# Mutations at the interface of an antibody Fv with the toxin RelE

The target was the addiction module toxin RelE from Gammaproteobacteria.

Target sequence: MKIFIVDDTETALSVPLILNAMSHELRISLFNKLNTYVEHGDIYSCKNLKVLKPKIWKYKGTIYKLRVDAGKESIRVLFAKSKEGDIVIIHVFVKTTRKTPQKEAYRAITVNNLLYKLEKKLYIS

Starting Fv, with each chain numbered sequentially: VH: QVQLQQSGAELVRPGTSVKVSCKASGYSSTVYSIEWIKQRPGQGLEWIGVIDADEGDTNYNEKFRVKATLTADKSSSTAYMQLSSLTSDDSAVYFCARKNLKYWGQGTLVTVSA VL: DIVMTQAAPSVPVTPGESVSISCRSSKSLLNPYGPDLLFWFLQRPGQSPQVLIYRASNRASGVPDRFSGSGSGTAFTLRISRVEAEDVGVYYCMQLNPDANTFGSGTRLEIK

Here is the predicted structure of the unmutated complex.
């Protein structure tokens, strides 16, 4: 299983820009936890995985939302599933409220709607 | 560093098919899409469609849905466009492009002549 | 889908002067949760198109600062100050959305 990230500079839809705004410690912790899922192949059965509900957010498809705790921070990794079962990270944000902020959900939906046109970069293999 | 090299000019007869290739250099860890654009002589640009070069998913401009077929060979980093049932209206330069039209191929002239 | 209109098929200009090229969309391109995906291209005679402007107002790398883009929603403008002979060609606007990309009809820049 591989993890890709959306990195499309011409549209400014770039997950690496979001990651680079995080502290070094947070980026490393996130990378290590995601790498563990790649090594064990258990992300789709883990209790920290939910789906951004299509009927509530009014979008087509499936956007997964993974909770990742890193130190004092709680991160949400929003991703789509490829045909081969690989992960395509479309958005990441630090969770500061109990509910998913509307801005973060619709940002992920915007990226997901354009996903087939956007460049994706191998992140973890 | 991204380069798109298209196949050479084609002179073909009406009613036949033609296949244009677009080879992307520098593939490594990037998943990308190839877009195709038509330009008739002295005319503007028309978007034909797009293919995901990894998974093969396509999306077409409705005008070209029957005319054009997009395919890709991941192992050779080459995208293809086949034009069917050729008429004189299909005589044009055809471009491939990548990264939301940042990188363009050099164009392939297709001439349909009886 | 979205129709992109460039009302002027050509614009004459004297070298050293400024010119503006207009583009309109049939639907608003605003997305409060993402960028306005409006692009400008130049096609010089005998060449492939090259991108000038991303996201309505962002110059592509290597494009001189005498090129600037502005506008939002349904109306967009490319401005070229201090026009040079090498600026001759056809200018296209384009919108990018999940369903399709659509080009304007093009505006030819001509030296008087």
């Amino acid at each position: 299983m591989k993890i890709f990230i959306v990195d499309d500079t011409e549209t400014a839809l770039s997950v690496p820009l979001i990651l680079n705004a995080m502290s070094h410690e947070l980026r490393i912790s996130l990378f290590n936890k995601l790498n563990t899922y790649v090594e064990h192949g258990d992300i789709y059965s883990c209790k920290n995985l939910k789906v951004l509900k299509p009927k509530i957010w009014k979008y087509k498809g499936t956007i997964y939302k993974l909770r990742v705790d890193a130190g004092k921070e709680s991160i949400r990794v929003l991703f789509a599933k490829s045909k081969e079962g690989d992960i395509v990270i479309i958005h990441v944000f630090v969770k500061t409220t109990r509910k998913t902020p509307q801005k973060e959900a619709y940002r992920a939906i915007t990226v997901n709607n354009l996903l087939y046109k956007l460049e994706k970069k191998l992140y973890i293999s | 560093q991204v380069q798109l090299q298209q196949s050479g000019a084609e002179l073909v007869r009406p009613g036949t098919s033609v296949k244009v290739s677009c080879k992307a250099s520098g593939y490594s860890s990037t998943v990308y899409s190839i877009e195709w654009i038509k330009q008739r002589p002295g005319q503007g640009l028309e978007w034909i469609g797009v293919i995901d070069a990894d998974e093969g998913d396509t999306n077409y401009n409705e005008k070209f849905r029957v005319k054009a077929t997009l395919t890709a060979d991941k192992s050779s980093s080459t995208a293809y466009m086949q034009l069917s049932s050729l008429t004189s209206d299909d005589s044009a330069v055809y471009f491939c492009a990548r990264k939301n039209l940042k990188y363009w191929g050099q164009g392939t002239l297709v001439t349909v002549s009886a | 889908d979205i129709v992109m209109t460039q009302a002027a098929p050509s614009v004459p200009v004297t070298p050293g002067e400024s010119v503006s090229i207009s583009c309109r969309s049939s639907k608003s391109l605003l997305n409060p949760y993402g960028p306005d995906l409006l692009f400008w291209f130049l096609q010089r005679p005998g060449q492939s198109p090259q991108v000038l402007i991303y996201r309505a107002s962002n110059r592509a790398s290597g494009v001189p600062d005498r090129f600037s883009g502005s506008g939002s929603g349904t109306a967009f403008t490319l401005r070229i100050s201090r026009v040079e002979a090498e600026d001759v060609g056809v200018y296209y606007c384009m919108q990018l959305n999940p369903d399709a990309n659509t080009f304007g009809s093009g505006t030819r820049l001509e030296i008087k």

All structures and outcomes below were predicted computationally, and none was tested by experiment.

## CDR-H2 and the light-chain loops

The first trial, with glutamate in place of heavy-chain Asp57 and serine in place of light-chain Asn97, yielded a binder predicted to be tighter. In CDR-H2, Asp57 had formed a salt bridge with target Lys83, whereas Glu57 only grazed target Tyr116. In CDR-L3, Ser97 kept the backbone hydrogen bond to target Lys117. These contacts did not explain the gain, and neither mutation could be credited alone. Both entered the parent sequence, the best design so far and the basis of subsequent trials.

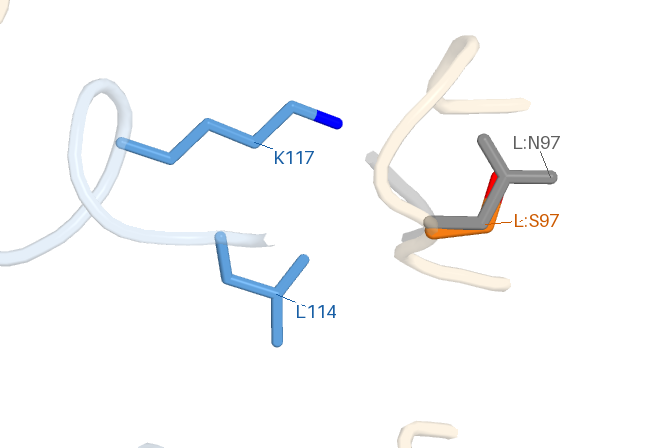
Serine (new, orange) in place of light-chain Asn97 (old, gray), with target Leu114 and Lys117 (blue). These views use one predicted model apiece and draw its polar contacts as dashes; the text follows the consensus of the predictions, so the two can differ.

The sequence containing alanine in place of light-chain Phe39 was predicted to bind far more loosely. This CDR-L1 phenylalanine had only brushed target Glu10 and Thr11, yet without it the complex could not be modelled with confidence. The ring may have supported the surrounding loops.

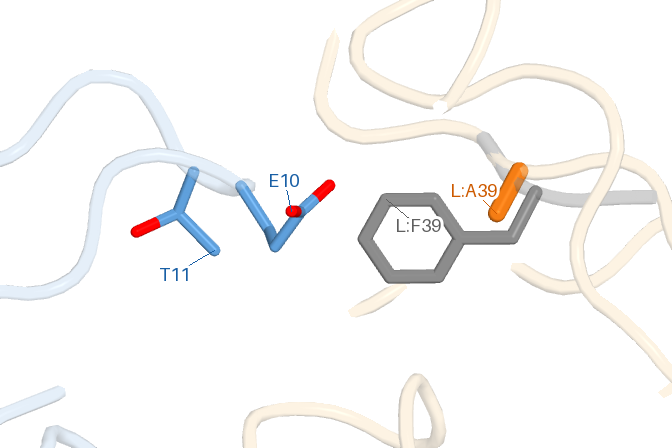
Alanine in place of light-chain Phe39, with target Glu10 and Thr11.

## CDR-H3 and the target's acidic residues

With lysine in place of heavy-chain Asn100, the binder was expected to bind more tightly. The asparagine had made a hydrogen bond to target Asp8. Lysine formed a salt bridge there, lay against target Glu10 and Thr11, and donated a hydrogen bond to the backbone of target Lys117. Its length and charge apparently suited an acidic site between two stretches of the target, and it joined the parent sequence.

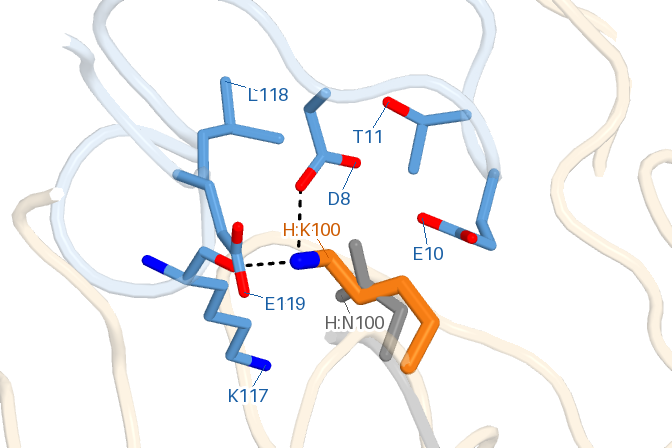
Lysine in place of heavy-chain Asn100, with target residues including Asp8, Glu10, Thr11 and Lys117.

Tyrosine in place of heavy-chain Lys102 was a large predicted loss for binding. The lysine had by then been only marginally in contact with target Glu10, and the tyrosine packed against it, while hydrogen bonds from heavy-chain Asn59 and light-chain Asp99 to target Lys117 disappeared. A nearby positive charge probably served Glu10 better than an aromatic ring did.

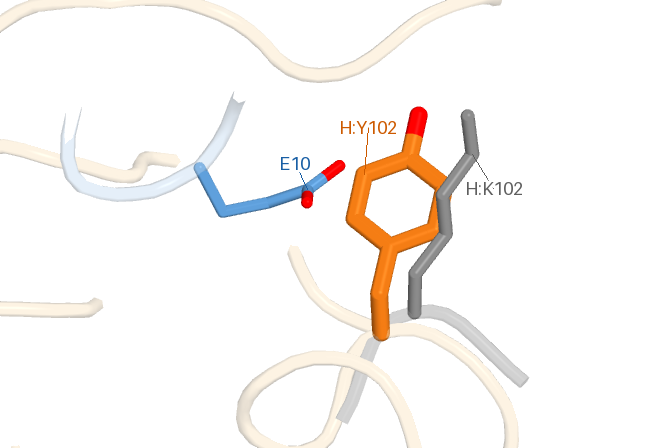
Tyrosine in place of heavy-chain Lys102, with target Glu10.

Compared with the parent sequence, the binder carrying leucine in place of heavy-chain Lys100 showed a large loss of computed affinity. Leucine rested against target Asp8, Thr11, Lys117 and Leu118, but could make neither the salt bridge nor the hydrogen bond. Since asparagine and lysine had both given Asp8 a polar partner, covering its carboxylate with hydrocarbon was a plausible cause.

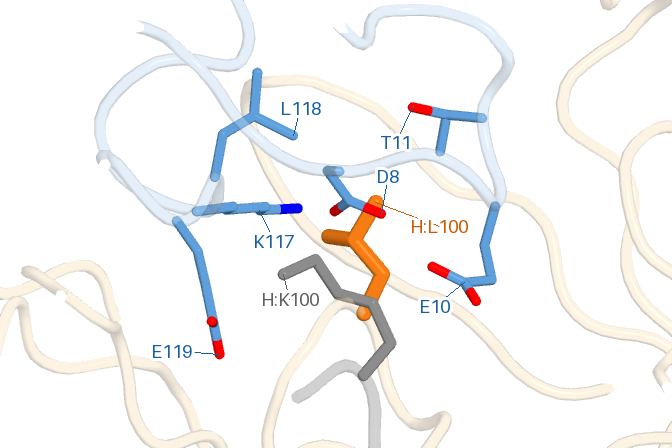
Leucine in place of heavy-chain Lys100, with target residues including Asp8, Thr11, Lys117 and Leu118.

## CDR-L1 and CDR-H1

Once tyrosine was introduced in place of light-chain Phe39, the modelled binder became much weaker. The added hydroxyl turned a faint contact into a hydrogen bond with the backbone of target Glu10, but light-chain Leu96 lost its contact with target Leu114. Together with the alanine result, this suggested a space closely fitted to phenylalanine.

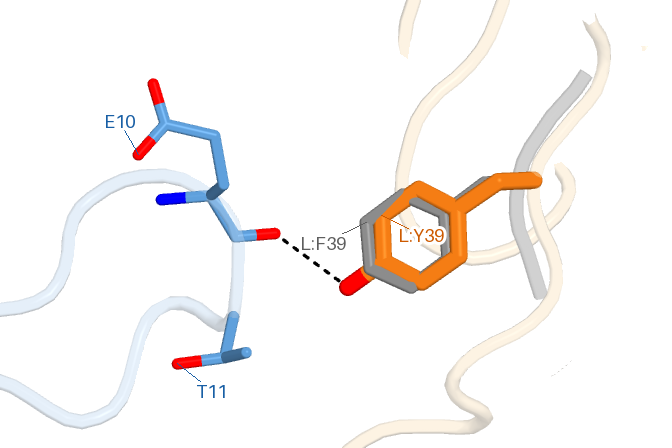
Tyrosine in place of light-chain Phe39, with target Glu10 and Thr11.

Lysine in place of light-chain Pro35 yielded a binder predicted to be about equivalent to the parent sequence, and it was not retained. Proline had rested on target Leu13, whereas lysine only skimmed target Thr11 and Ala12. New packing of light-chain Pro32 against target Tyr106 and Thr110 may have compensated.

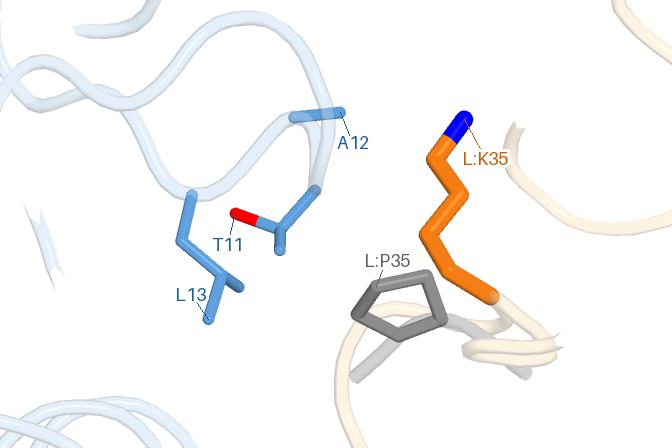
Lysine in place of light-chain Pro35, with target Thr11, Ala12 and Leu13.

The sequence containing threonine in place of heavy-chain Ser33 and valine in place of light-chain Phe39 bound far more loosely in the prediction. Ser33, in CDR-H1, had been hydrogen-bonded to the backbone of target Tyr116, and no reliable arrangement of the mutant complex emerged. The earlier trials made the loss of Phe39 a likely cause, but the effect of threonine was not isolated.

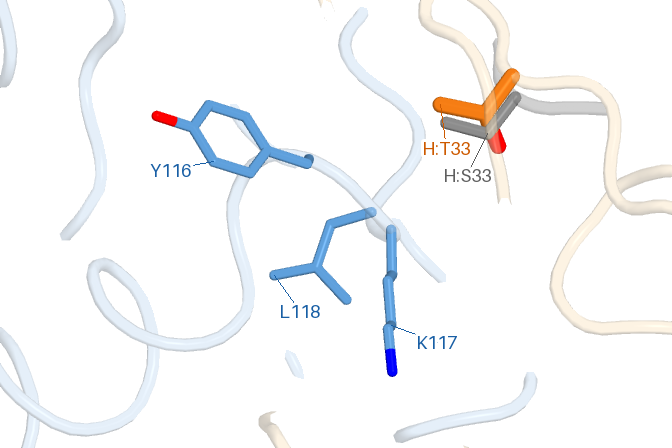
Threonine in place of heavy-chain Ser33, laid onto the earlier design's pose, with target Tyr116, Lys117 and Leu118.

## Around the target loop from Tyr116 to Glu119

With threonine in place of heavy-chain Glu57, the binder was expected to bind more loosely. In the model of the current parent sequence, Glu57 lay against target Tyr116 and formed a salt bridge with target Lys83. Threonine kept only the tyrosine contact. An acidic side chain therefore seemed useful here, although the bridge was not present in every model containing glutamate.

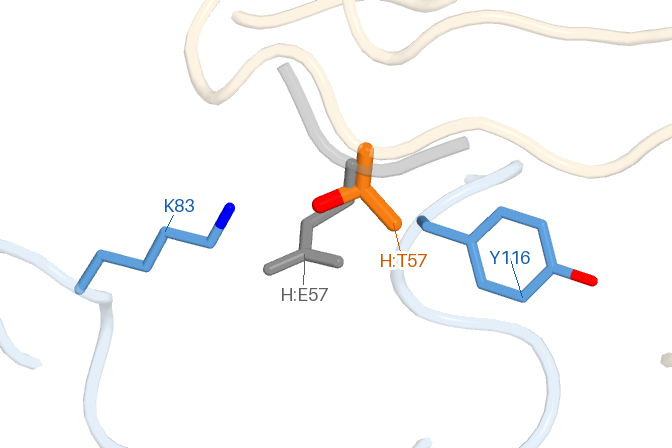
Threonine in place of heavy-chain Glu57, with target Lys83 and Tyr116.

Alanine in place of light-chain Ser97 amounted to a large loss for predicted binding. The backbone hydrogen bond to target Lys117 survived, so the residue's own contacts offered no explanation. Heavy-chain Asn59 and light-chain Asp99, however, lost their bonds to that lysine. A polar side chain, whether serine or the original asparagine, may have helped to shape CDR-L3.

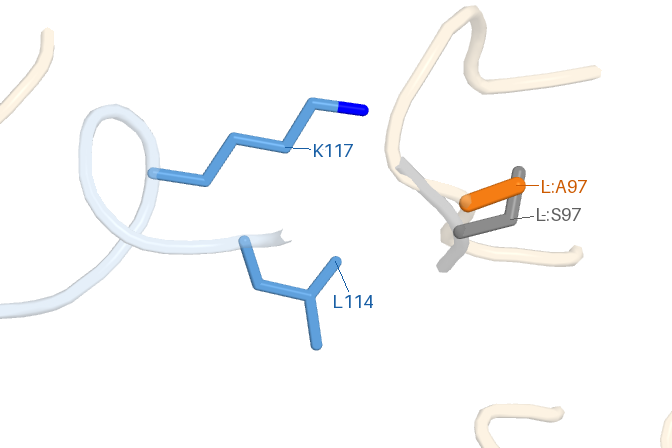
Alanine in place of light-chain Ser97, with target Leu114 and Lys117.

Relative to the parent sequence, the binder carrying tyrosine in place of heavy-chain Arg98 showed a loss of predicted affinity. This CDR-H3 arginine had formed a salt bridge with target Glu119, which the tyrosine hardly reached. Heavy-chain Tyr32 and Lys99 also ceased to pack against Glu119, suggesting that the charge pair had held it in position.

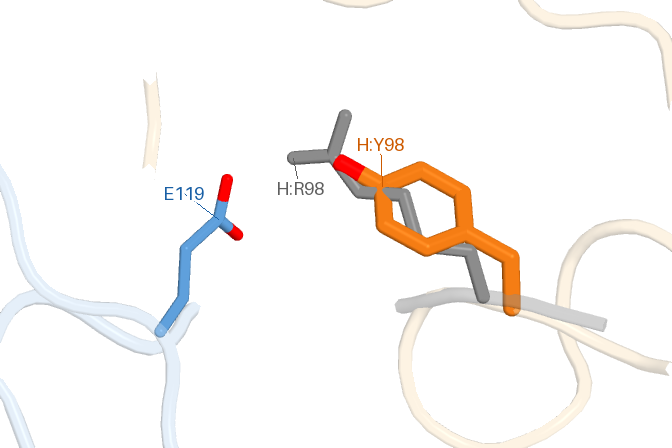
Tyrosine in place of heavy-chain Arg98, with target Glu119.

Once phenylalanine was introduced in place of light-chain Leu96, the modelled binder became tighter. Leucine had contacted target Leu114 and Lys117, and the larger ring reached Thr11 and Leu118 as well. Fuller coverage of this largely nonpolar patch apparently outweighed the loss of a salt bridge between heavy-chain Lys99 and target Glu119. Phe96 was carried into the parent sequence.

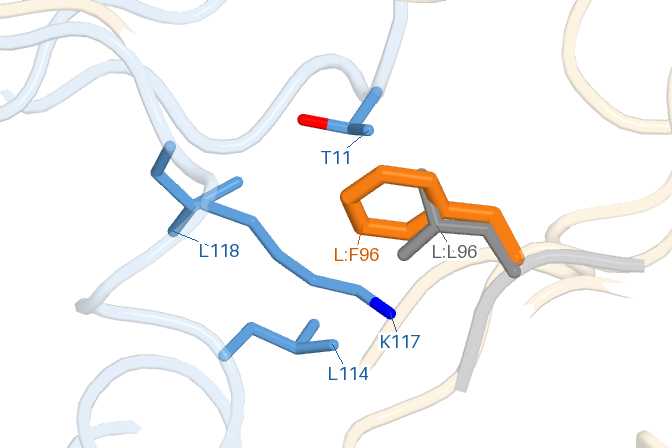
Phenylalanine in place of light-chain Leu96, with target Thr11, Leu114, Lys117 and Leu118.

## The target's C-terminal strand and neighbouring charges

Phenylalanine in place of heavy-chain Ser29, together with aspartate in place of light-chain Asn101, yielded a binder predicted to be much looser. Asp101 turned a hydrogen bond with target Lys117 into a salt bridge. Phe29, however, made no stable contact, and the backbone hydrogen bonds joining heavy-chain Ser29 to target Leu122 and heavy-chain Val31 to target Lys120 were lost. The bulky ring may have displaced CDR-H1 from the strand, though the two mutations were not separated.

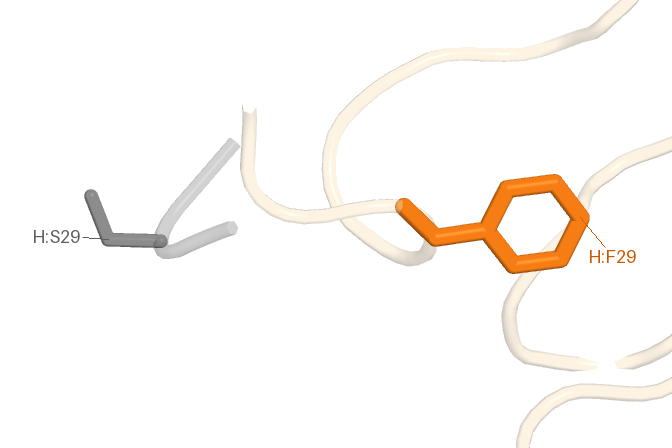
Phenylalanine in place of heavy-chain Ser29, with the old binder laid onto the new pose and no target residue close enough to be drawn.

The sequence containing arginine in place of heavy-chain Lys99 bound with roughly unchanged predicted tightness and was not retained. Arginine lacked the lysine's hydrogen bond to target Thr9, but preserved the salt bridge with Glu10 and the packing against Glu10 and Glu119. Either positive side chain seemed adequate.

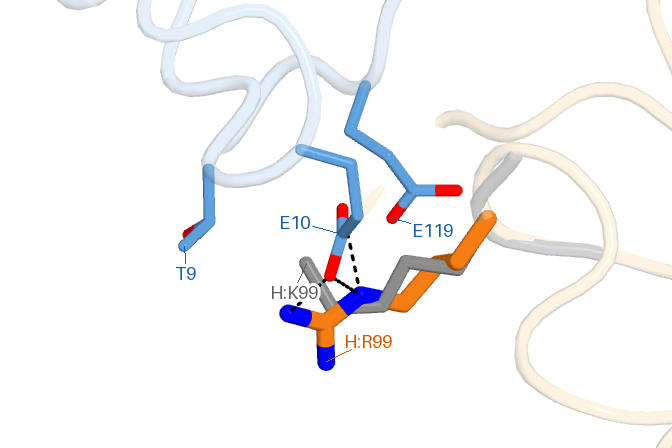
Arginine in place of heavy-chain Lys99, with target Thr9, Glu10 and Glu119.

## The interface as a whole

The best design carried heavy-chain Glu57 and Lys100 and light-chain Phe96 and Ser97. It was predicted to bind far better than the starting Fv, with a confidently modelled interface.

Its sequence was: VH: QVQLQQSGAELVRPGTSVKVSCKASGYSSTVYSIEWIKQRPGQGLEWIGVIDADEGETNYNEKFRVKATLTADKSSSTAYMQLSSLTSDDSAVYFCARKKLKYWGQGTLVTVSA VL: DIVMTQAAPSVPVTPGESVSISCRSSKSLLNPYGPDLLFWFLQRPGQSPQVLIYRASNRASGVPDRFSGSGSGTAFTLRISRVEAEDVGVYYCMQFSPDANTFGSGTRLEIK

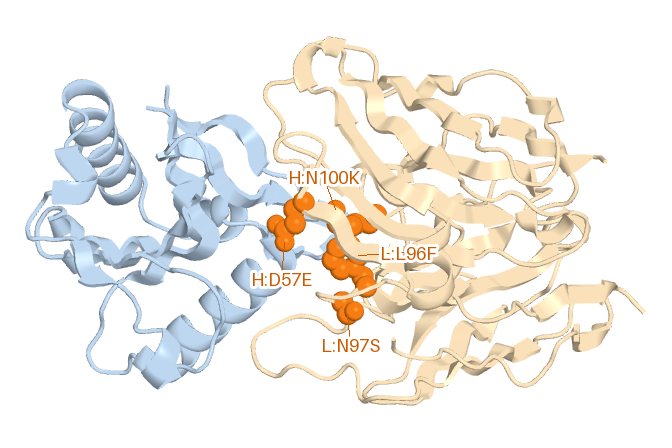
The final complex, with the target in pale blue, the binder in pale orange and the side chains that differ from the start as orange spheres.

The predictions favored positive side chains in CDR-H3 facing the target's acidic residues: heavy-chain Arg98 at Glu119, lysine or arginine at position 99 beside Glu10, Lys100 at Asp8 and Lys102 near Glu10. They also favored light-chain Phe96 over target Leu114 and Leu118, a polar residue at light-chain position 97, phenylalanine at light-chain position 39, and glutamate rather than threonine at heavy-chain position 57. Hydrogen bonds from the backbones of CDR-L3 to target Lys117 and of CDR-H1 to target Lys120 and Leu122 completed the core of the modelled interface, while light-chain position 35 tolerated a substitution.

The predictions disfavored exchanging the CDR-H3 charges for leucine or tyrosine, shrinking or extending light-chain Phe39, removing the hydroxyl of light-chain Ser97 and, less certainly, adding bulk at heavy-chain position 29. A new contact did not by itself improve predicted binding, and some residues that scarcely met the target were among the least tolerant of mutation.